# Reshaping a minibinder against FlaF, swap by swap

Our starting design was a 70-residue minibinder whose four helices were modelled against a largely helical surface of FlaF, a flagellar biosynthesis regulator from Hyphomicrobiales.

Target: MYKLSYAEIMEGDLREARAREQIAIDHGIELMKRAEAEGGSSPQMSEALQYVQRLWVFFIENLTDPDNELAAPVKGDLISIGLWAIAEADRILADPSTGFAALIDVNKAIRDGLA

Starting binder: MRKEKLLNSIIDIFDETGFYDRANRFMKDRFGDYYDEDFKYDEDSLEDFVDKIMDIIDNEDYLEDLFLNQ

Predicted complex (target, then binder):
């Protein structure tokens, strides 16, 4: 899988940027579903949850960028979701019995809203 | 400072959108089955969230990992 720096993403087409966001969210969902199915092995669970945390940090930094032209209420709603997602991932890492269901469902809702 | 810029940007956005009550209502309305009733966004809790974000960012190469791992 090929990674691009933040500067390279900002140079890309907006349609391509939105598609990349959807792919990134789908990857996070896939990682979480695999960790859930494999009985919550510590390395796979940690990989999935750290990926999801990093994903939402990236989104929040993008949403707070002055050049981001999304409407302020949309930014606030997405930042609220992202802050919750980062905290939920921490809860699962601290207590795996929490499970992935909430985090998966929230990320699916956002992914579907981007489509 | 990067932390202060991020925190102030989030506070400004929350203030412009009718602030913390909107965020808390939105999360309850949309995700209520998963949303902890004691969870709330206020100025103190936002600083705690931003501190967590800064800890994640200090893991040096995360942005490149996200985009190179497509």
């Amino acid at each position: 899988m090929y990674k691009l720096s933040y500067a390279e993403i900002m140079e890309g087409d907006l349609r391509e940027a939105r598609a990349r966001e959807q792919i990134a969210i789908d990857h996070g969902i896939e990682l979480m579903k695999r960790a859930e199915a494999e009985g919550g092995s510590s390395p796979q669970m940690s990989e999935a949850l750290q990926y999801v945390q990093r994903l939402w940090v990236f989104f929040i930094e993008n949403l707070t960028d002055p050049d981001n032209e999304l409407a302020a209420p949309v930014k606030g709603d997405l930042i609220s979701i992202g802050l919750w997602a980062i905290a939920e991932a921490d809860r699962i890492l601290a207590d795996p019995s929490t499970g992935f269901a909430a985090l998966i469902d929230v990320n699916k809702a956002i992914r579907d809203g981007l489509a | 400072m990067r932390k202060e810029k991020l925190l102030n940007s989030i506070i400004d956005i929350f203030d412009e959108t009718g602030f913390y009550d909107r965020a808390n209502r939105f999360m309850k309305d949309r995700f209520g089955d998963y949303y902890d009733e004691d969870f709330k966004y206020d100025e103190d809790s936002l600083e705690d969230f931003v501190d967590k974000i800064m800890d994640i960012i200090d893991n040096e190469d995360y942005l490149e990992d996200l985009f190179l791992n497509q």

The binder's first helix lay across target T64 and I79, and its second covered target I81 and W84. Y41, in the following loop, hydrogen-bonded to the target's backbone. The third helix met target V57 and I86, and the fourth reached target R54 and F58.

Every structure and outcome here was computed rather than measured. We'll compare each variant with the parent, meaning the best design up to that point.

## L63V

Judged against the parent, the L63V variant's predicted hold was neither firmer nor looser. The shorter valine still reached target F58 from helix 4. Nearby, binder D65 lost its salt bridge to target R54, and binder L66 left target F58, apparently at little cost. The parent stayed.

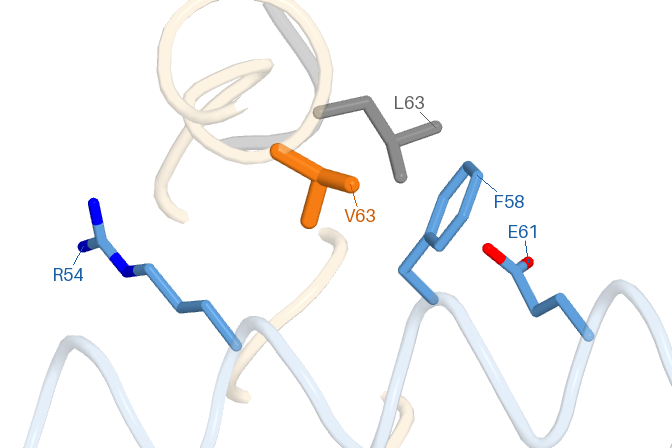
L63V, with the old side chain gray, the new one orange, and target R54, F58 and E61 blue. Here and below, any dashes link polar atoms that lie close in one sampled model; the discussion ignores those that don't recur across predictions.

## K52F/E64M

The change was K52F/E64M, and the computed verdict was destabilizing for binding. Binder K52 had formed a salt bridge with target D90, while binder E64 had no lasting partner. The variant could not be placed reliably. Losing the charge pair is a plausible cause, though neither swap was tested alone.

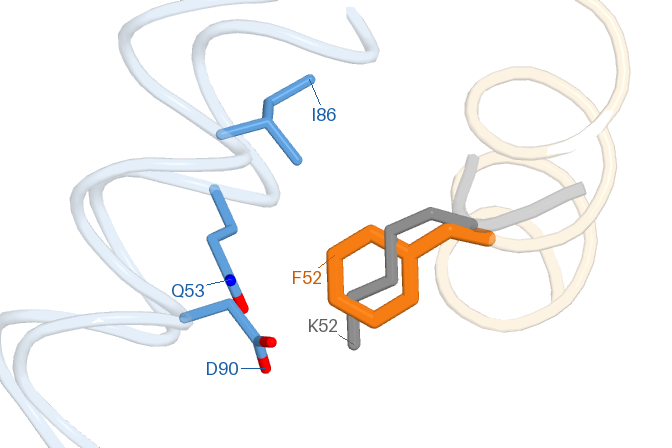
K52F beside target Q53, I86 and D90.

## I56F

Let's talk about I56F. It hurt predicted binding. In helix 3, isoleucine had nestled against target Q53, R54 and V57; with phenylalanine, the binder's position became uncertain. Both are hydrophobic, so the ring's size or shape probably fitted poorly.

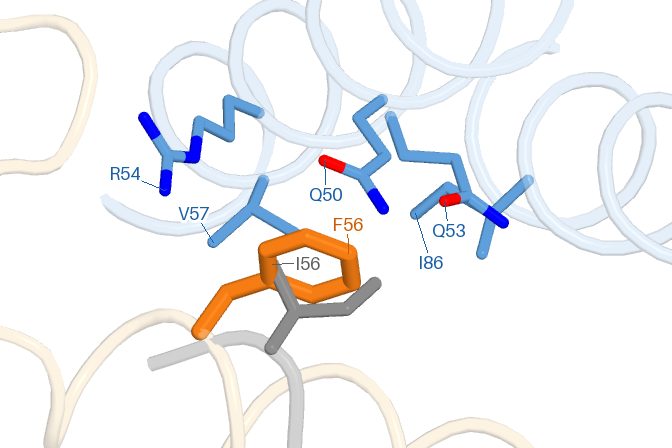
I56F among target Q53, R54, V57 and I86.

## L6Q/Y41A/L68W

Against the parent, the modelled hold of L6Q/Y41A/L68W was far looser. Binder L6 had touched target T64, binder L68 had touched target K3, and binder Y41 had hydrogen-bonded to the backbone of target S80 and W84. No dependable arrangement emerged afterward. Alanine cannot make tyrosine's side-chain bonds, but any of the swaps could have contributed.

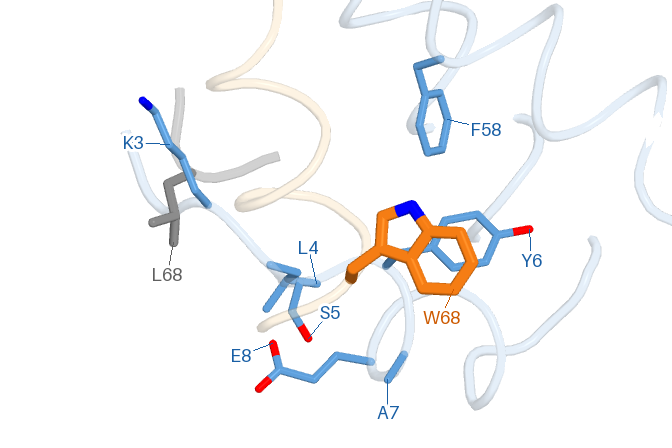
L68W near target K3, Y6 and F58, with the variant laid onto the parent's pose.

## T17I/I53Y

For T17I/I53Y, the predicted verdict was destabilizing. Binder T17 had rested on target A72 and P73, and binder I53 among target V57, I60 and I86. How the variant sat was unclear. Tyrosine may have been too bulky and polar for that hydrophobic patch, although T17I remains a suspect too.

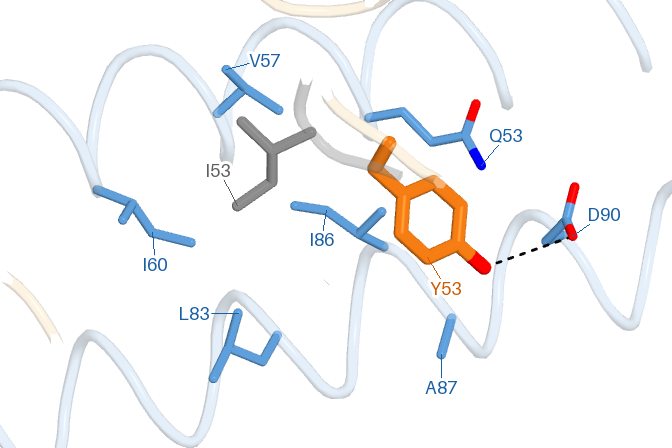
I53Y among target V57, I60, L83 and I86.

## Y41W

Now consider Y41W, which hurt binding in the prediction. Besides bonding to the backbone, tyrosine had leaned on target S80 and L83; tryptophan left the docking uncertain. It is larger and lacks the hydroxyl, suggesting that this loop position needed more than just an aromatic ring.

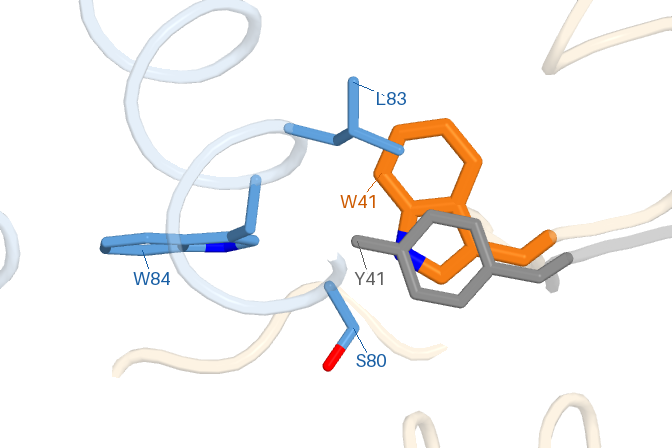
Y41W beside target S80, L83 and W84.

## F14Y/F49Y/L66E

Compared with the parent, F14Y/F49Y/L66E had a firmer predicted hold. Binder Y14 kept phenylalanine's contacts with target G76 and I79 and added a hydrogen bond to target S80. Binder Y49 stayed on target L83 but left A87. At binder position 66, packing against target Y51, R54, L55 and F58 gave way to a salt bridge with that arginine.

Elsewhere, binder E60 and L63 reached target R54 and binder F67 reached target Y51, while binder Y62 lost packing and Y41 lost its bond to target W84. The new polar pairings may explain the gain, but no swap can claim it alone. This variant became the parent.

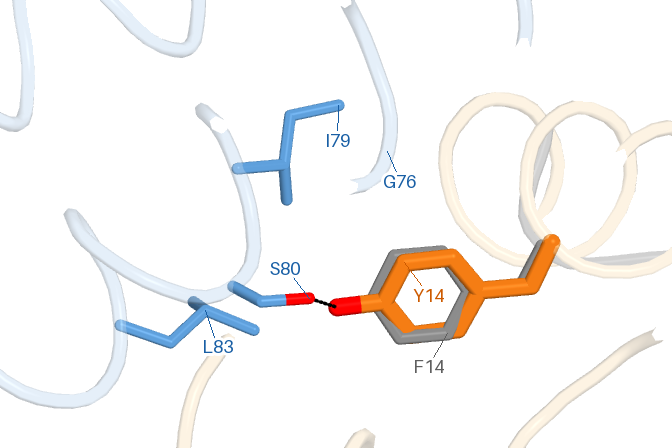
F14Y beside target G76, I79, S80 and L83.

## I10D/D29N

The change was I10D/D29N; the computed verdict, strongly destabilizing. Binder I10 had lain against target I79, whereas binder D29 had no regular partner. The variant found no convincing placement. The likeliest reason is the cost of pulling a charged aspartate out of water to face a hydrophobic side chain.

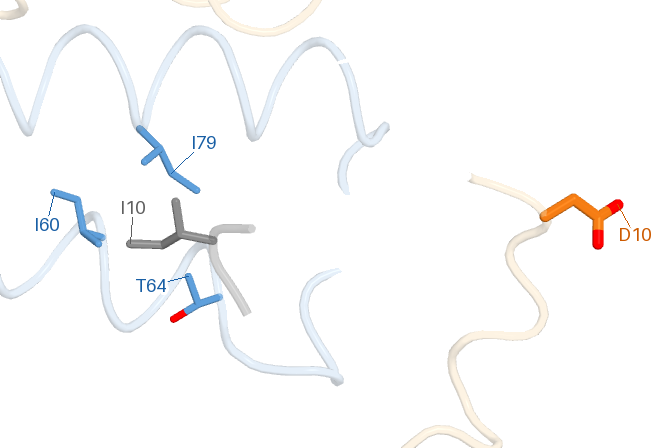
I10D near target I60, T64 and I79, with the variant laid onto the parent's pose.

## I13V/L63W

Let's turn to I13V/L63W, which left predicted binding about the same. Binder V13 kept target K75 and I79 but lost T64, and binder W63 gave up leucine's contacts with target R54 and V57. Binder E64 also came near the like-charged target E61. The contacts don't explain why all this was tolerated. The parent stayed.

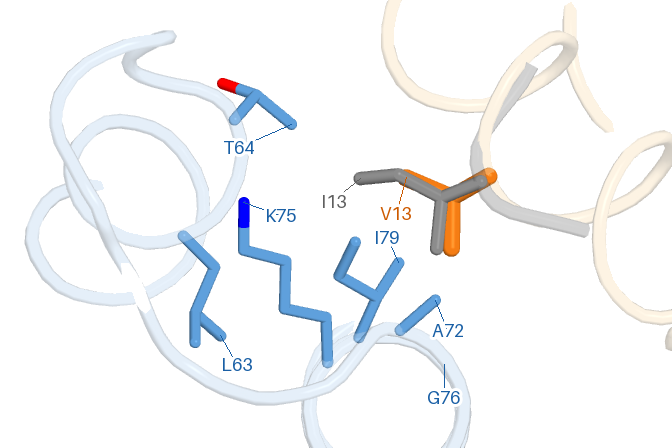
I13V among target T64, K75 and I79.

## F31L

Judged against the parent, F31L's modelled hold was firmer. In helix 2, phenylalanine had touched target I81 and V106; leucine met target W84 instead. Binder Y34 also gained target A101, while binder Y14 lost target I79. Perhaps the smaller hydrophobic side chain let this region settle better. F31L was carried forward.

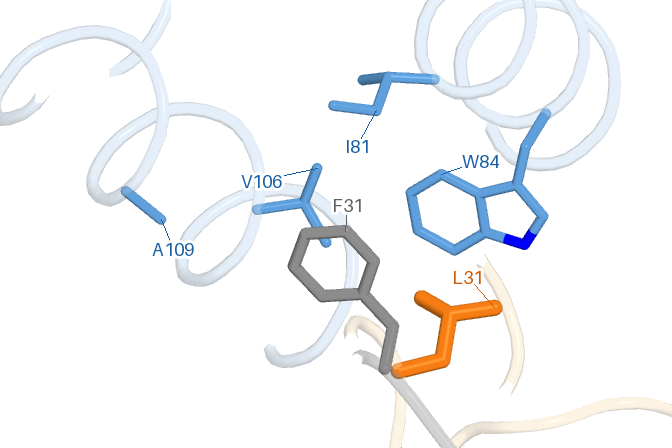
F31L near target I81, W84, V106 and A109.

## I13E/L31R/F67L

For I13E/L31R/F67L, the predicted verdict was severely destabilizing. Binder E13 still reached target K75 and I79 but lost T64, and binder R31 let go of target W84. Binder F67 had covered target Y51, R54, L55 and F58, of which leucine kept only F58. Charges at hydrophobic positions and thinner packing could both have mattered.

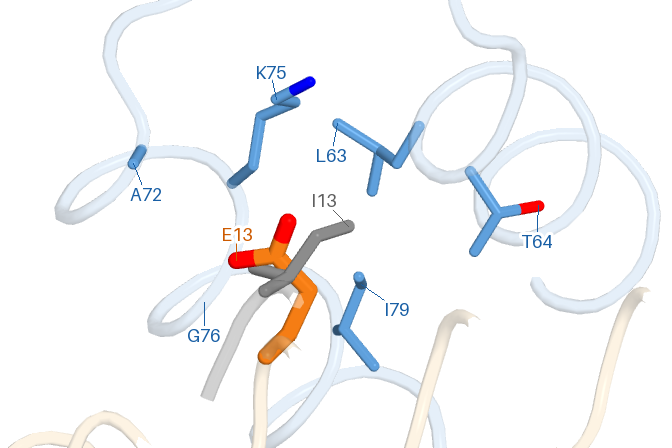
I13E among target T64, K75 and I79.

## F19S/D48E

Let's talk about F19S/D48E. It helped predicted binding. Neither binder position, 19 in a loop or 48 in helix 3, engaged the target consistently before or after, so the contacts offer no explanation. Both swaps joined the parent.

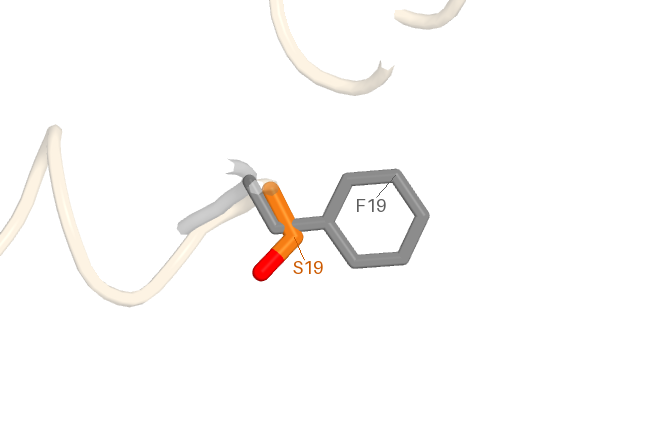
F19S, with no target residue close enough to draw.

## I57L

Beside the parent, I57L's expected hold was no firmer and no looser. Leucine met target V57 and E61 just as isoleucine had, consistent with their similar size and chemistry. The swap was not kept.

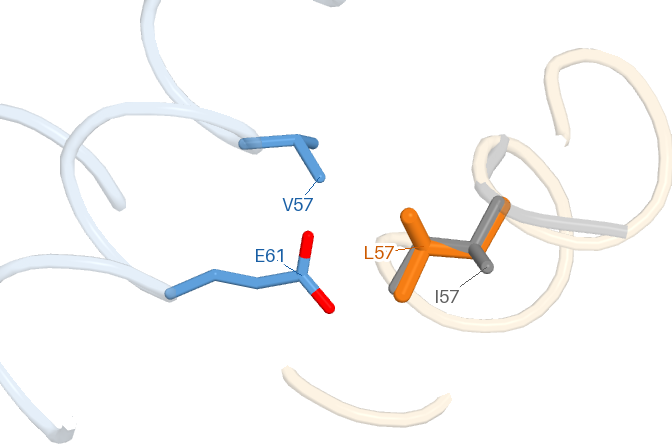
I57L beside target V57 and E61.

## D29R

The change was D29R, and the computed verdict was neutral. Neither side chain made lasting contact with the target, which probably explains why reversing a charge on helix 2 mattered so little. The parent stayed.

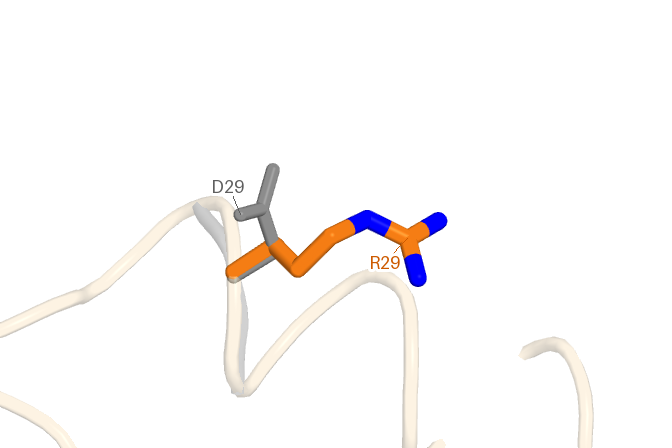
D29R, with no target residue within drawing range.

## F26I

Take F26I, which hurt modelled binding. Phenylalanine had spanned target D77 and I81, but isoleucine reached only D77. The ring's extra reach seems to have supplied useful hydrophobic contact.

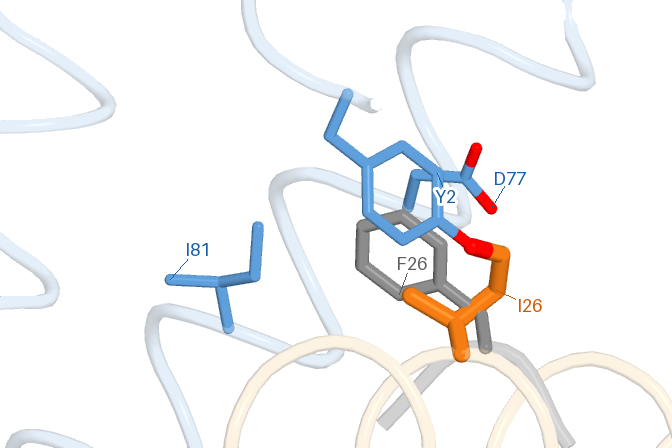
F26I near target Y2, D77 and I81.

## A23G/E66D/Q70M

Against the parent, A23G/E66D/Q70M had a far looser predicted hold. Binder position 23 only grazed target S80 either way, and position 70 lost a faint contact with target R20. Binder D66 dropped the salt bridge to target R54, while binder L63 and L68 lost target V57 and F58, respectively. Aspartate may have been too short, and glycine may have loosened helix 2, but their effects were not separated.

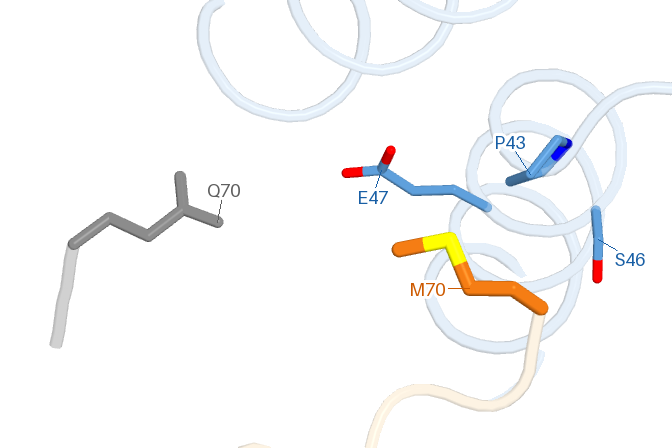
Q70M near target P43, S46 and E47, with the old binder laid onto the new pose.

## What FlaF wants from a binder

The best design carried F14Y/F19S/F31L/D48E/F49Y/L66E. It was predicted to bind far better than the start, with a confidently modelled interface.

Final binder: MRKEKLLNSIIDIYDETGSYDRANRFMKDRLGDYYDEDFKYDEDSLEEYVDKIMDIIDNEDYLEDEFLNQ

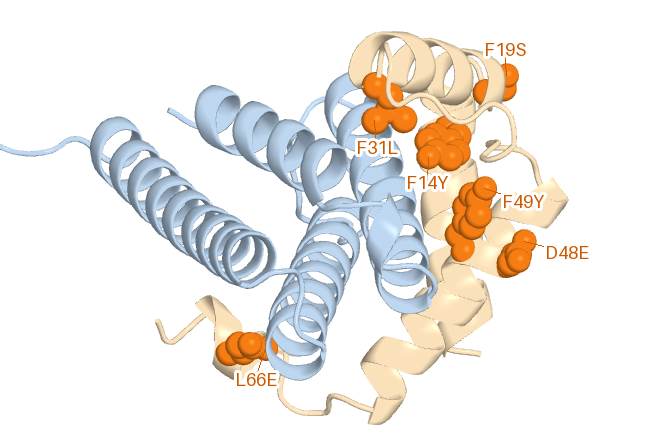
The final complex, with the target pale blue, the binder pale orange, and side chains that differ from the start as orange spheres.

The predictions favor a broad hydrophobic face with carefully sized side chains. That means aliphatic residues at binder positions 10 and 13 against target I79, and at 53, 56 and 57 around target V57. Single swaps gave the clearest preferences in the binder: phenylalanine over isoleucine at 26, leucine over phenylalanine at 31, isoleucine over phenylalanine at 56, and tyrosine over tryptophan at 41.

With less certainty, since these swaps came in groups, they favor binder F67 across target Y51 and F58, binder Y14 hydrogen-bonding to target S80, and salt bridges from binder K52 to target D90 and binder E66 to target R54. They argue against putting charge on the hydrophobic face, enlarging the isoleucines of helix 3 into rings, and removing or shortening the side chains that make those salt bridges.